Sequence changes in an antibody Fv modelled against a bacterial DUF5678 domain-containing protein

The target is a bacterial DUF5678 domain-containing protein, with the sequence: MKAIDMTPIIKKYPGYFVALSYDRKEVLGKGHTPEEALEEANKKGYKDPILTKIPNENRSYLLCSRLNSHT

The starting Fv, numbered sequentially along each chain, is: VH: EVQLVESGGGLVQPGGSLRLSCAASGFTSDDIDVHWVRQAPGKGLEWLGEIDTGINELDYADSVKGRFTISADTSKNTAYLQMNSLRAEDTAVYYCARWDENIRGPYLAYWGQGTLVTVSS VL: DIQMTQSPSSLSASVGDRVTITCRASQDIRNDLAWYQQKPGKAPKLLIYSASSLQSGVPSRFSGSGSGTDFTLTISSLQPEDFATYYCQQTYSSPDTFGQGTKVEIK

All structures are predictions, and every statement about binding is inferred from them rather than measured.

Round 1 makes the change heavy I55M, which is expected to hurt. In CDR-H2, Ile55 rests against target Pro8, Ile9, Lys12 and Val27, with a main-chain hydrogen bond to Val27. Methionine keeps all of this and also reaches target Tyr13, while heavy Glu101 loses its salt bridge to target Lys11. The local contacts do not explain the decline, and the starting design remains the parent sequence.

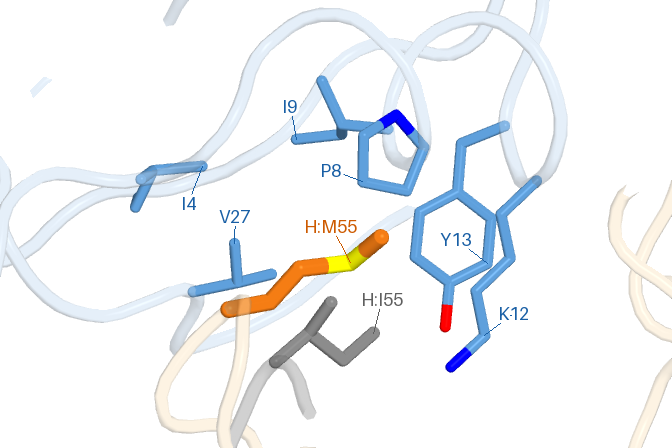
Heavy I55M near target Pro8, Ile9, Lys12, Tyr13 and Val27, with the old side chain gray, the new one orange and target residues blue. Each close-up shows one of several predicted models, with close polar atoms joined by dashes; the text counts only contacts that most of the models share.

In round 2, heavy L58N + E101K + G105A leaves computed binding about level. Asn58 retains the backbone hydrogen bond to target Lys44, which needs no particular side chain. In CDR-H3, Lys101 gives up the salt bridge to target Lys11, and Ala105 makes no lasting contact. That salt bridge therefore appears dispensable. The changes are not kept.

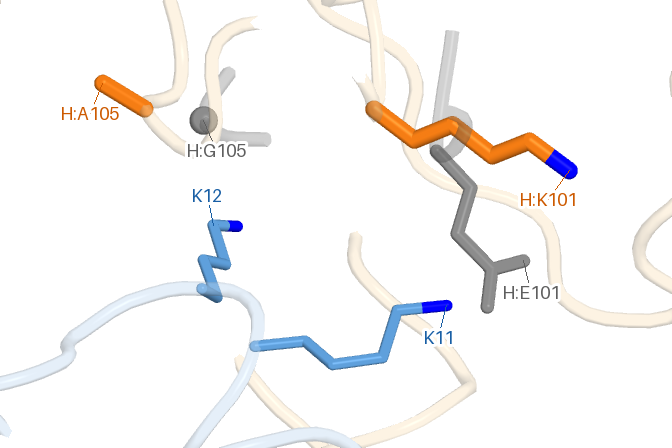
Heavy E101K + G105A near target Lys11 and Lys12.

Round 3 introduces heavy G54A + light D96Y, and the Fv is more likely to bind, by the model. Heavy Gly54 only grazes target Pro8, whereas the alanine methyl group sits against it. In CDR-L3, Asp96 has no stable partner, but tyrosine lies against target Lys30. Both add nonpolar contact, a plausible source of the gain, though their shares cannot be separated. Both enter the parent sequence.

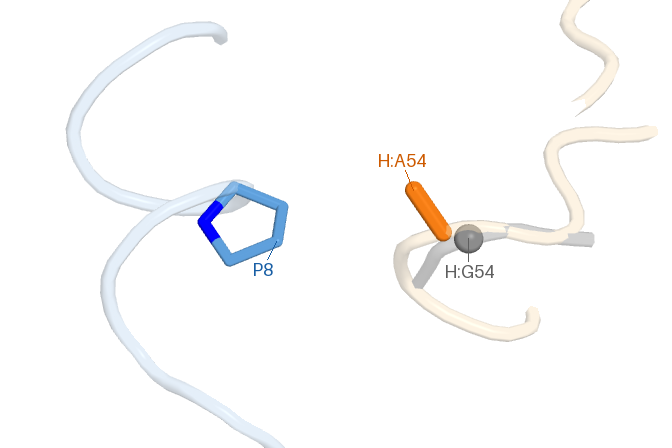
Heavy G54A beside target Pro8.

Light R30A + D32W + T91L, in round 4, is expected neither to help nor to hurt. Ala30 gives up contacts with target His32 and Glu36, and Leu91 loses a backbone hydrogen bond to target Lys30. Trp32 trades a hydrogen bond to target His32 for broad packing across Tyr13, Pro14, Tyr16 and His32. The Fv shifts, and CDR-H2 loses contacts with target Pro8 and Val27, perhaps offsetting the new aromatic surface. The parent sequence stands.

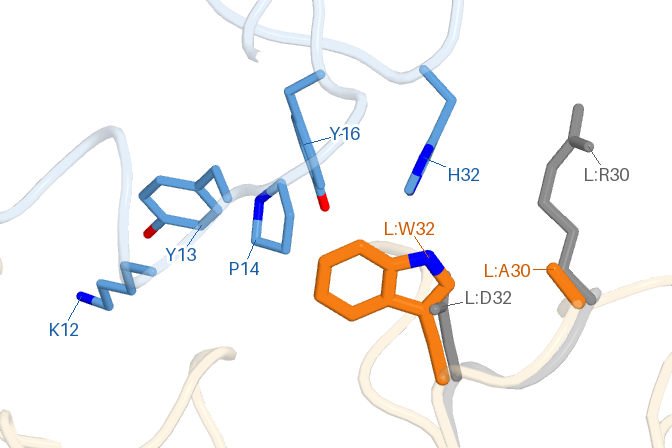
Light R30A + D32W near target Tyr13, Pro14, Tyr16 and His32, with the old binder superposed on the new pose.

Round 5 tests light Q55H + Y96P, with little effect on computed binding. Light position 55, in CDR-L2, has no persistent target contact as either residue. Pro96 drops the packing against target Lys30, while light Arg30 and Asp32 gain hydrogen bonds to target His32 and Tyr16, respectively. Tyr96 thus seems replaceable in this setting, although it stays in the parent sequence.

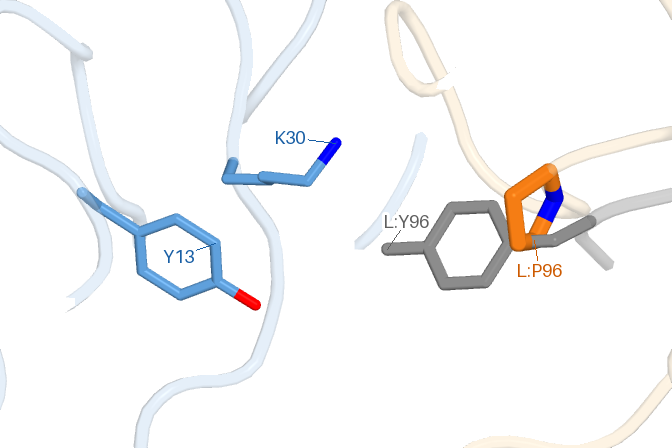
Light Y96P near target Tyr13 and Lys30.

With heavy I55W + heavy D59E + light T91E in round 6, computed binding goes down sharply. In the parent sequence, heavy Ile55 is enclosed by target Ile4, Pro8, Ile9, Lys12, Tyr13 and Val27, heavy Asp59 pairs with target Lys44, and the light Thr91 backbone bonds to target Lys30. The variant cannot be placed reliably on the target. Tryptophan may be too large for the site, but no change is isolated, and all are dropped.

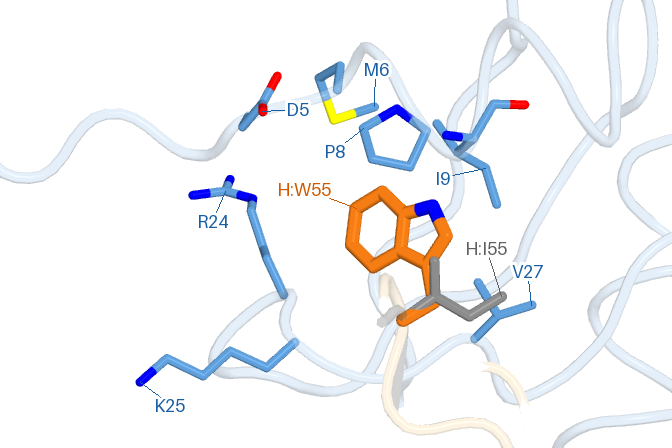
Heavy I55W near target Pro8, Ile9 and Val27.

Round 7 combines heavy D52Y + heavy G105Y + light Y92H and is expected to hurt. Heavy Tyr52 replaces a salt bridge to target Lys12 with packing on Pro8 and Lys12, and heavy Tyr105 extends a glancing contact to target Lys12, Tyr13 and Lys30. Light His92 keeps its backbone bond to target Lys30 but loses Glu36. The added ring contacts may not repay the lost polar ones, and the changes are discarded.

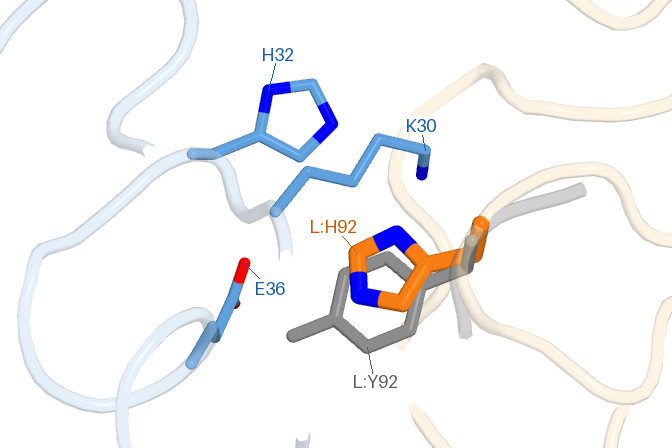
Light Y92H near target Lys30, His32 and Glu36.

Round 8, heavy D52M + light S93T + light S94T, gives an Fv less likely to bind, by the model. Heavy Met52 also exchanges the salt bridge for packing on target Pro8 and Lys12. The two light threonines lose the serines' hydrogen bonds to target Glu40 and Lys43, and the Fv moves on the target. Both replacements of heavy Asp52 accompany a decline, suggesting that its charge matters, though neither is tested alone. The parent sequence is retained.

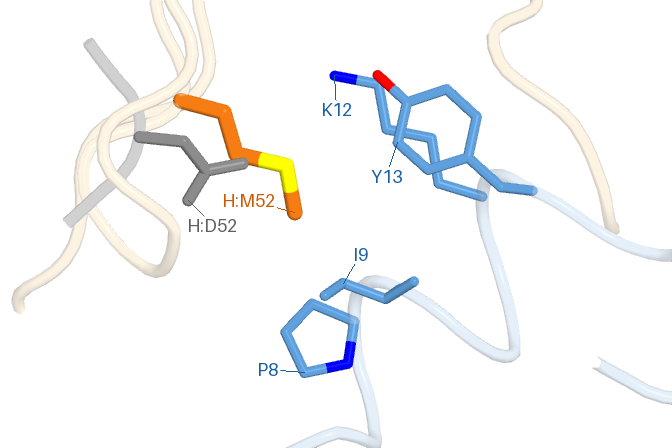
Heavy D52M near target Pro8, Ile9, Lys12 and Tyr13.

In round 9, heavy E57Y leaves the Fv about as likely to bind, by the model. Glu57 in CDR-H2 forms a salt bridge with target Lys12 and a hydrogen bond with Tyr13. Tyrosine instead lies against target Val27, Lys30 and Glu40, hydrogen bonding to the last, while heavy Asp59 loses its pairing with target Lys44. The exchange appears even and is not adopted.

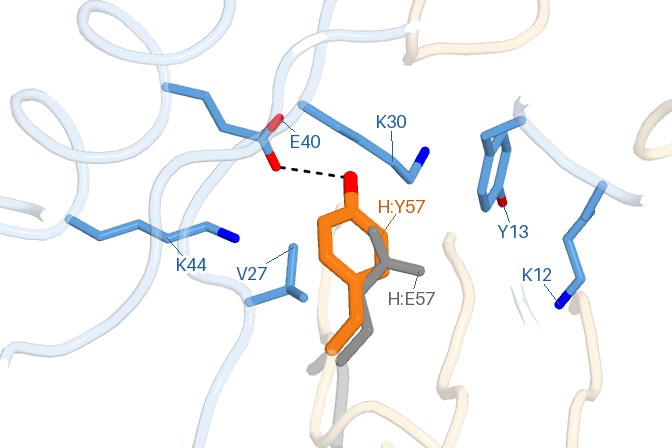
Heavy E57Y among target Lys12, Tyr13, Val27, Lys30 and Glu40.

Computed binding goes down with light D32N in round 10. The amide in CDR-L1 preserves the hydrogen bond to target His32 but not the packing against it. The backbones of light Thr91 and Tyr92 also release target Lys30, which pairs with heavy Glu57 and Asp59 instead. This rearrangement may be the cost, since the local difference is small. Light Asp32 stays.

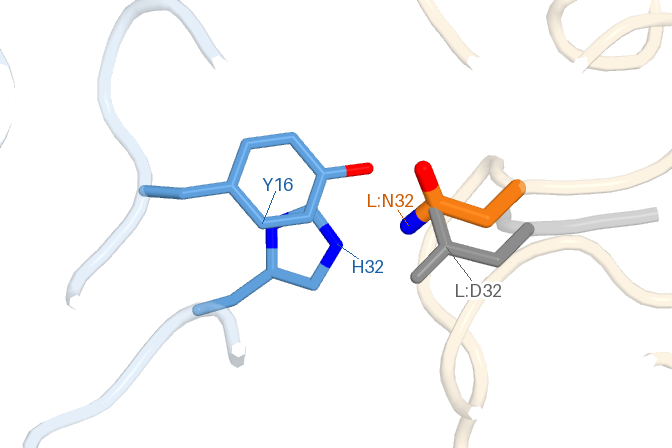
Light D32N near target Tyr16 and His32.

Round 11 brings light S93Y + S94Q, and computed binding hardly moves. The serines hydrogen bond to the target helix carrying Glu40 and Lys43. Tyr93 instead covers target Gly31, Glu36 and Glu40, and Gln94 bonds to target Lys30, while light Arg30 loses its salt bridge to target Glu36. Larger side chains seem to fit here without net benefit, and they are not carried forward.

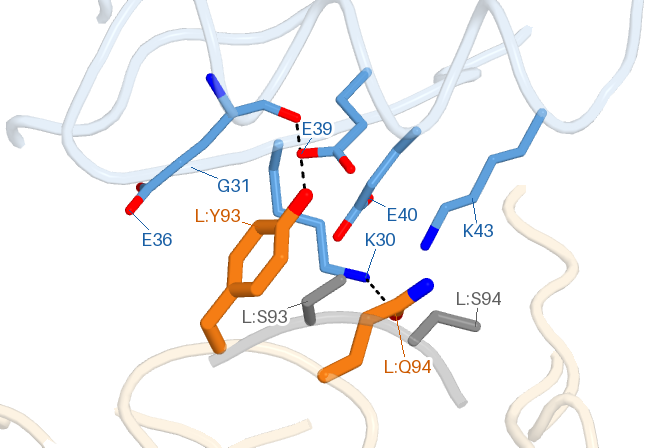
Light S93Y + S94Q near target Lys30, Gly31, Glu36, Glu40 and Lys43.

Heavy I55R + L58I, the pair in round 12, is expected to hurt severely. Arg55 keeps most of the isoleucine contacts and bonds to the backbone of target Pro8, but puts a positive charge in a largely nonpolar site beside target Lys12. Ile58 loses the backbone bond to target Lys44. Charge repulsion is a likely contributor, although the changes are not separated. Both are rejected.

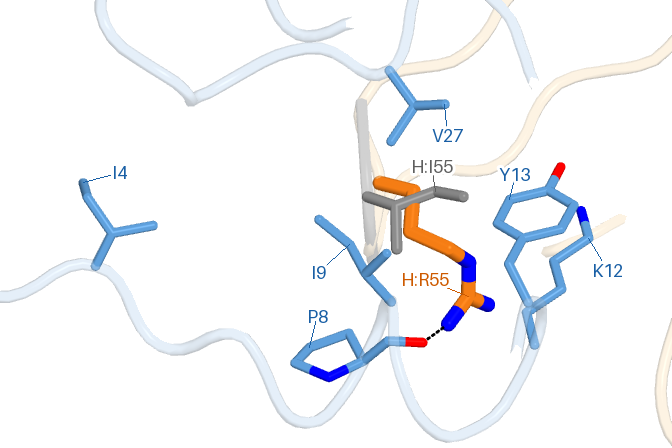
Heavy I55R among target Pro8, Ile9, Lys12, Tyr13 and Val27.

Round 13 makes light D32E, with no appreciable change in computed binding. The longer acid keeps both the hydrogen bond and the packing with target His32 and adds a bond to Tyr16, while light Arg30 and Ser93 lose their links to target Glu36 and Glu40. Glutamate fares better than asparagine, but the tolerance of tryptophan in round 4 suggests that charge is not the whole explanation. The parent sequence is unchanged.

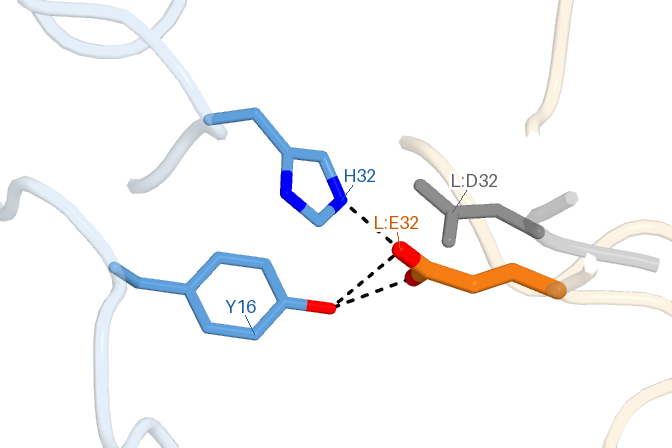
Light D32E near target Tyr16 and His32.

In round 14, heavy R104Y + light R30H + light S93Q makes binding less likely, by the model. Heavy Tyr104 extends the CDR-H3 contact from target Pro14 to target Lys11, Glu57 and Asn58. Light His30 still meets target His32 but loses the salt bridge to Glu36, and light Gln93 loses the hydrogen bond to target Glu40. Removing two arginines may suit this partly acidic surface poorly, but the cause is unresolved. None is kept.

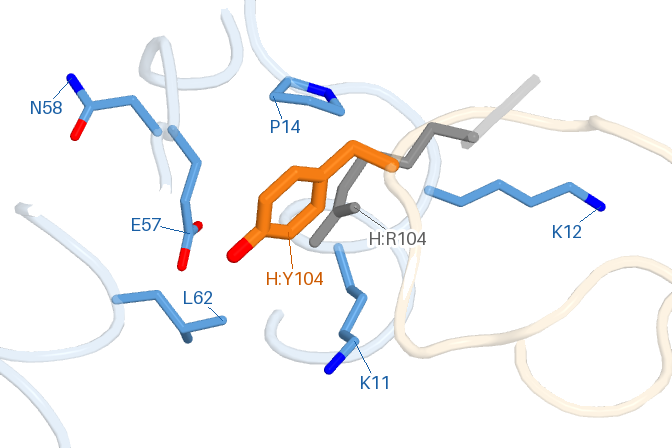
Heavy R104Y near target Lys11, Pro14, Glu57 and Asn58.

Round 15 joins heavy I55M + E57Y + W99T, and computed binding goes up. Met55 leaves target Ile4, Pro8 and Lys12, keeps Ile9, Tyr13 and Val27, and reaches Lys30. Tyr57 gives up target Lys12 and Tyr13 to rest on Val27 and hydrogen bond to Lys30 and Glu40. In CDR-H3, Thr99 replaces tryptophan packing on target Lys11 and Lys12 with a hydrogen bond to Lys12. The Fv settles differently, bringing the heavy Ala54 backbone to target Asp5 while heavy Glu50 releases target Lys12. Since I55M alone is unfavorable and E57Y alone neutral, the gain probably depends on W99T or on the combination. All three pass into the parent sequence.

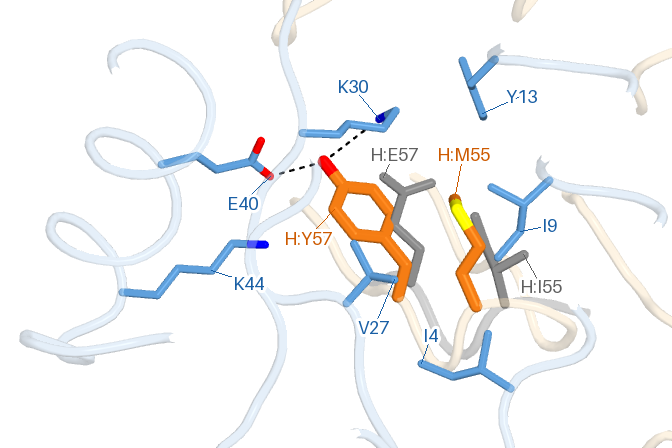
Heavy I55M + E57Y among target Ile9, Tyr13, Val27, Lys30 and Glu40.

Light S93R, in round 16, is expected to help. Ser93 has no stable target contact in the current pose, whereas arginine reaches target Glu39 and forms a salt bridge. Heavy Asp59 also gains packing with target Lys44. A long, positive side chain plausibly complements this acidic helix in a way that the neutral replacements tried earlier cannot. The change is added to the parent sequence.

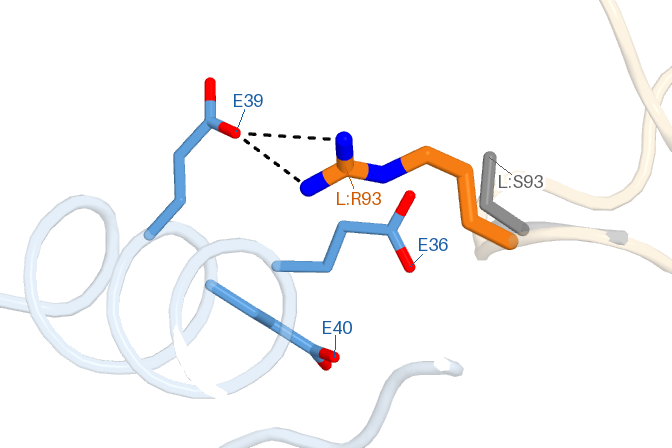
Light S93R near target Glu36, Glu39 and Glu40.

Round 17 tries heavy Y57R, and the Fv is much less likely to bind, by the model. Arginine forms a salt bridge with target Glu40, but sits close to Lys30 and Lys44 and gives up the ring packing on Val27. Heavy Asp52 also loses its salt bridge to target Lys12. Repulsion from the nearby lysines probably outweighs the new pairing, consistent with both glutamate and tyrosine being tolerated here. Tyr57 is retained.

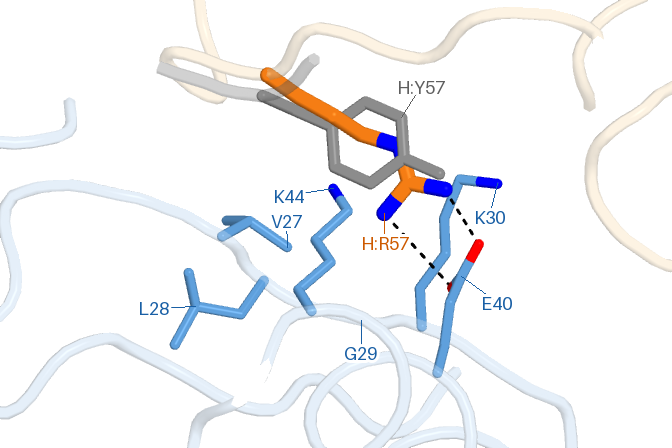
Heavy Y57R near target Val27, Lys30, Glu40 and Lys44.

With heavy D33K + M55Y + Y57L in round 18, computed binding goes down steeply. The changes remove the CDR-H1 acid paired with target Lys12, put a bulky ring where methionine meets target Ile9 and Val27, and delete the hydroxyl bonded to target Lys30 and Glu40. No dependable arrangement of the complex emerges, so repulsion, crowding and lost hydrogen bonds all remain possible causes. The changes are set aside.

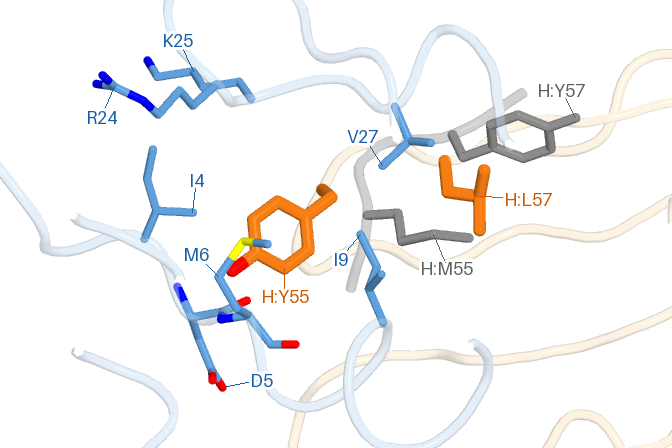
Heavy M55Y + Y57L near target Ile4, Ile9 and Val27.

The best design is that of round 16, carrying heavy G54A + I55M + E57Y + W99T and light S93R + D96Y. Its interface is confidently modelled, and it is predicted to be much more likely to bind than the starting Fv. Its sequence is: VH: EVQLVESGGGLVQPGGSLRLSCAASGFTSDDIDVHWVRQAPGKGLEWLGEIDTAMNYLDYADSVKGRFTISADTSKNTAYLQMNSLRAEDTAVYYCARTDENIRGPYLAYWGQGTLVTVSS VL: DIQMTQSPSSLSASVGDRVTITCRASQDIRNDLAWYQQKPGKAPKLLIYSASSLQSGVPSRFSGSGSGTDFTLTISSLQPEDFATYYCQQTYRSPYTFGQGTKVEIK

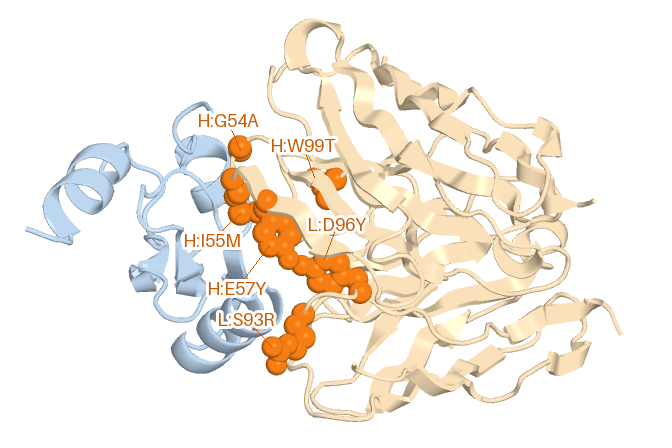
The final complex, with the target pale blue, the binder pale orange and side chains that differ from the start as orange spheres.

The predictions favor an interface led by CDR-H2, with acids at heavy 33 and 52 and a small hydroxyl at heavy 99 around target Lys12. They favor alanine at heavy 54 against target Pro8 and a medium-sized aliphatic residue at heavy 55 against target Ile9, Tyr13 and Val27. Methionine is preferred there only alongside heavy Thr99 and Tyr57, the latter bridging target Lys30 and Glu40. On the light chain, they favor arginine at 93 for target Glu39 and accept either acid at 32 beside target His32, while tyrosine at 96 contacts target Lys30 but appears replaceable.

The predictions disfavor positive charge near target Lys12, Lys30 and Lys44, most clearly at heavy 57, as well as asparagine at light 32. Aromatic residues at heavy 55 and removal of heavy Asp52 also look best avoided, although that evidence comes only from combined changes.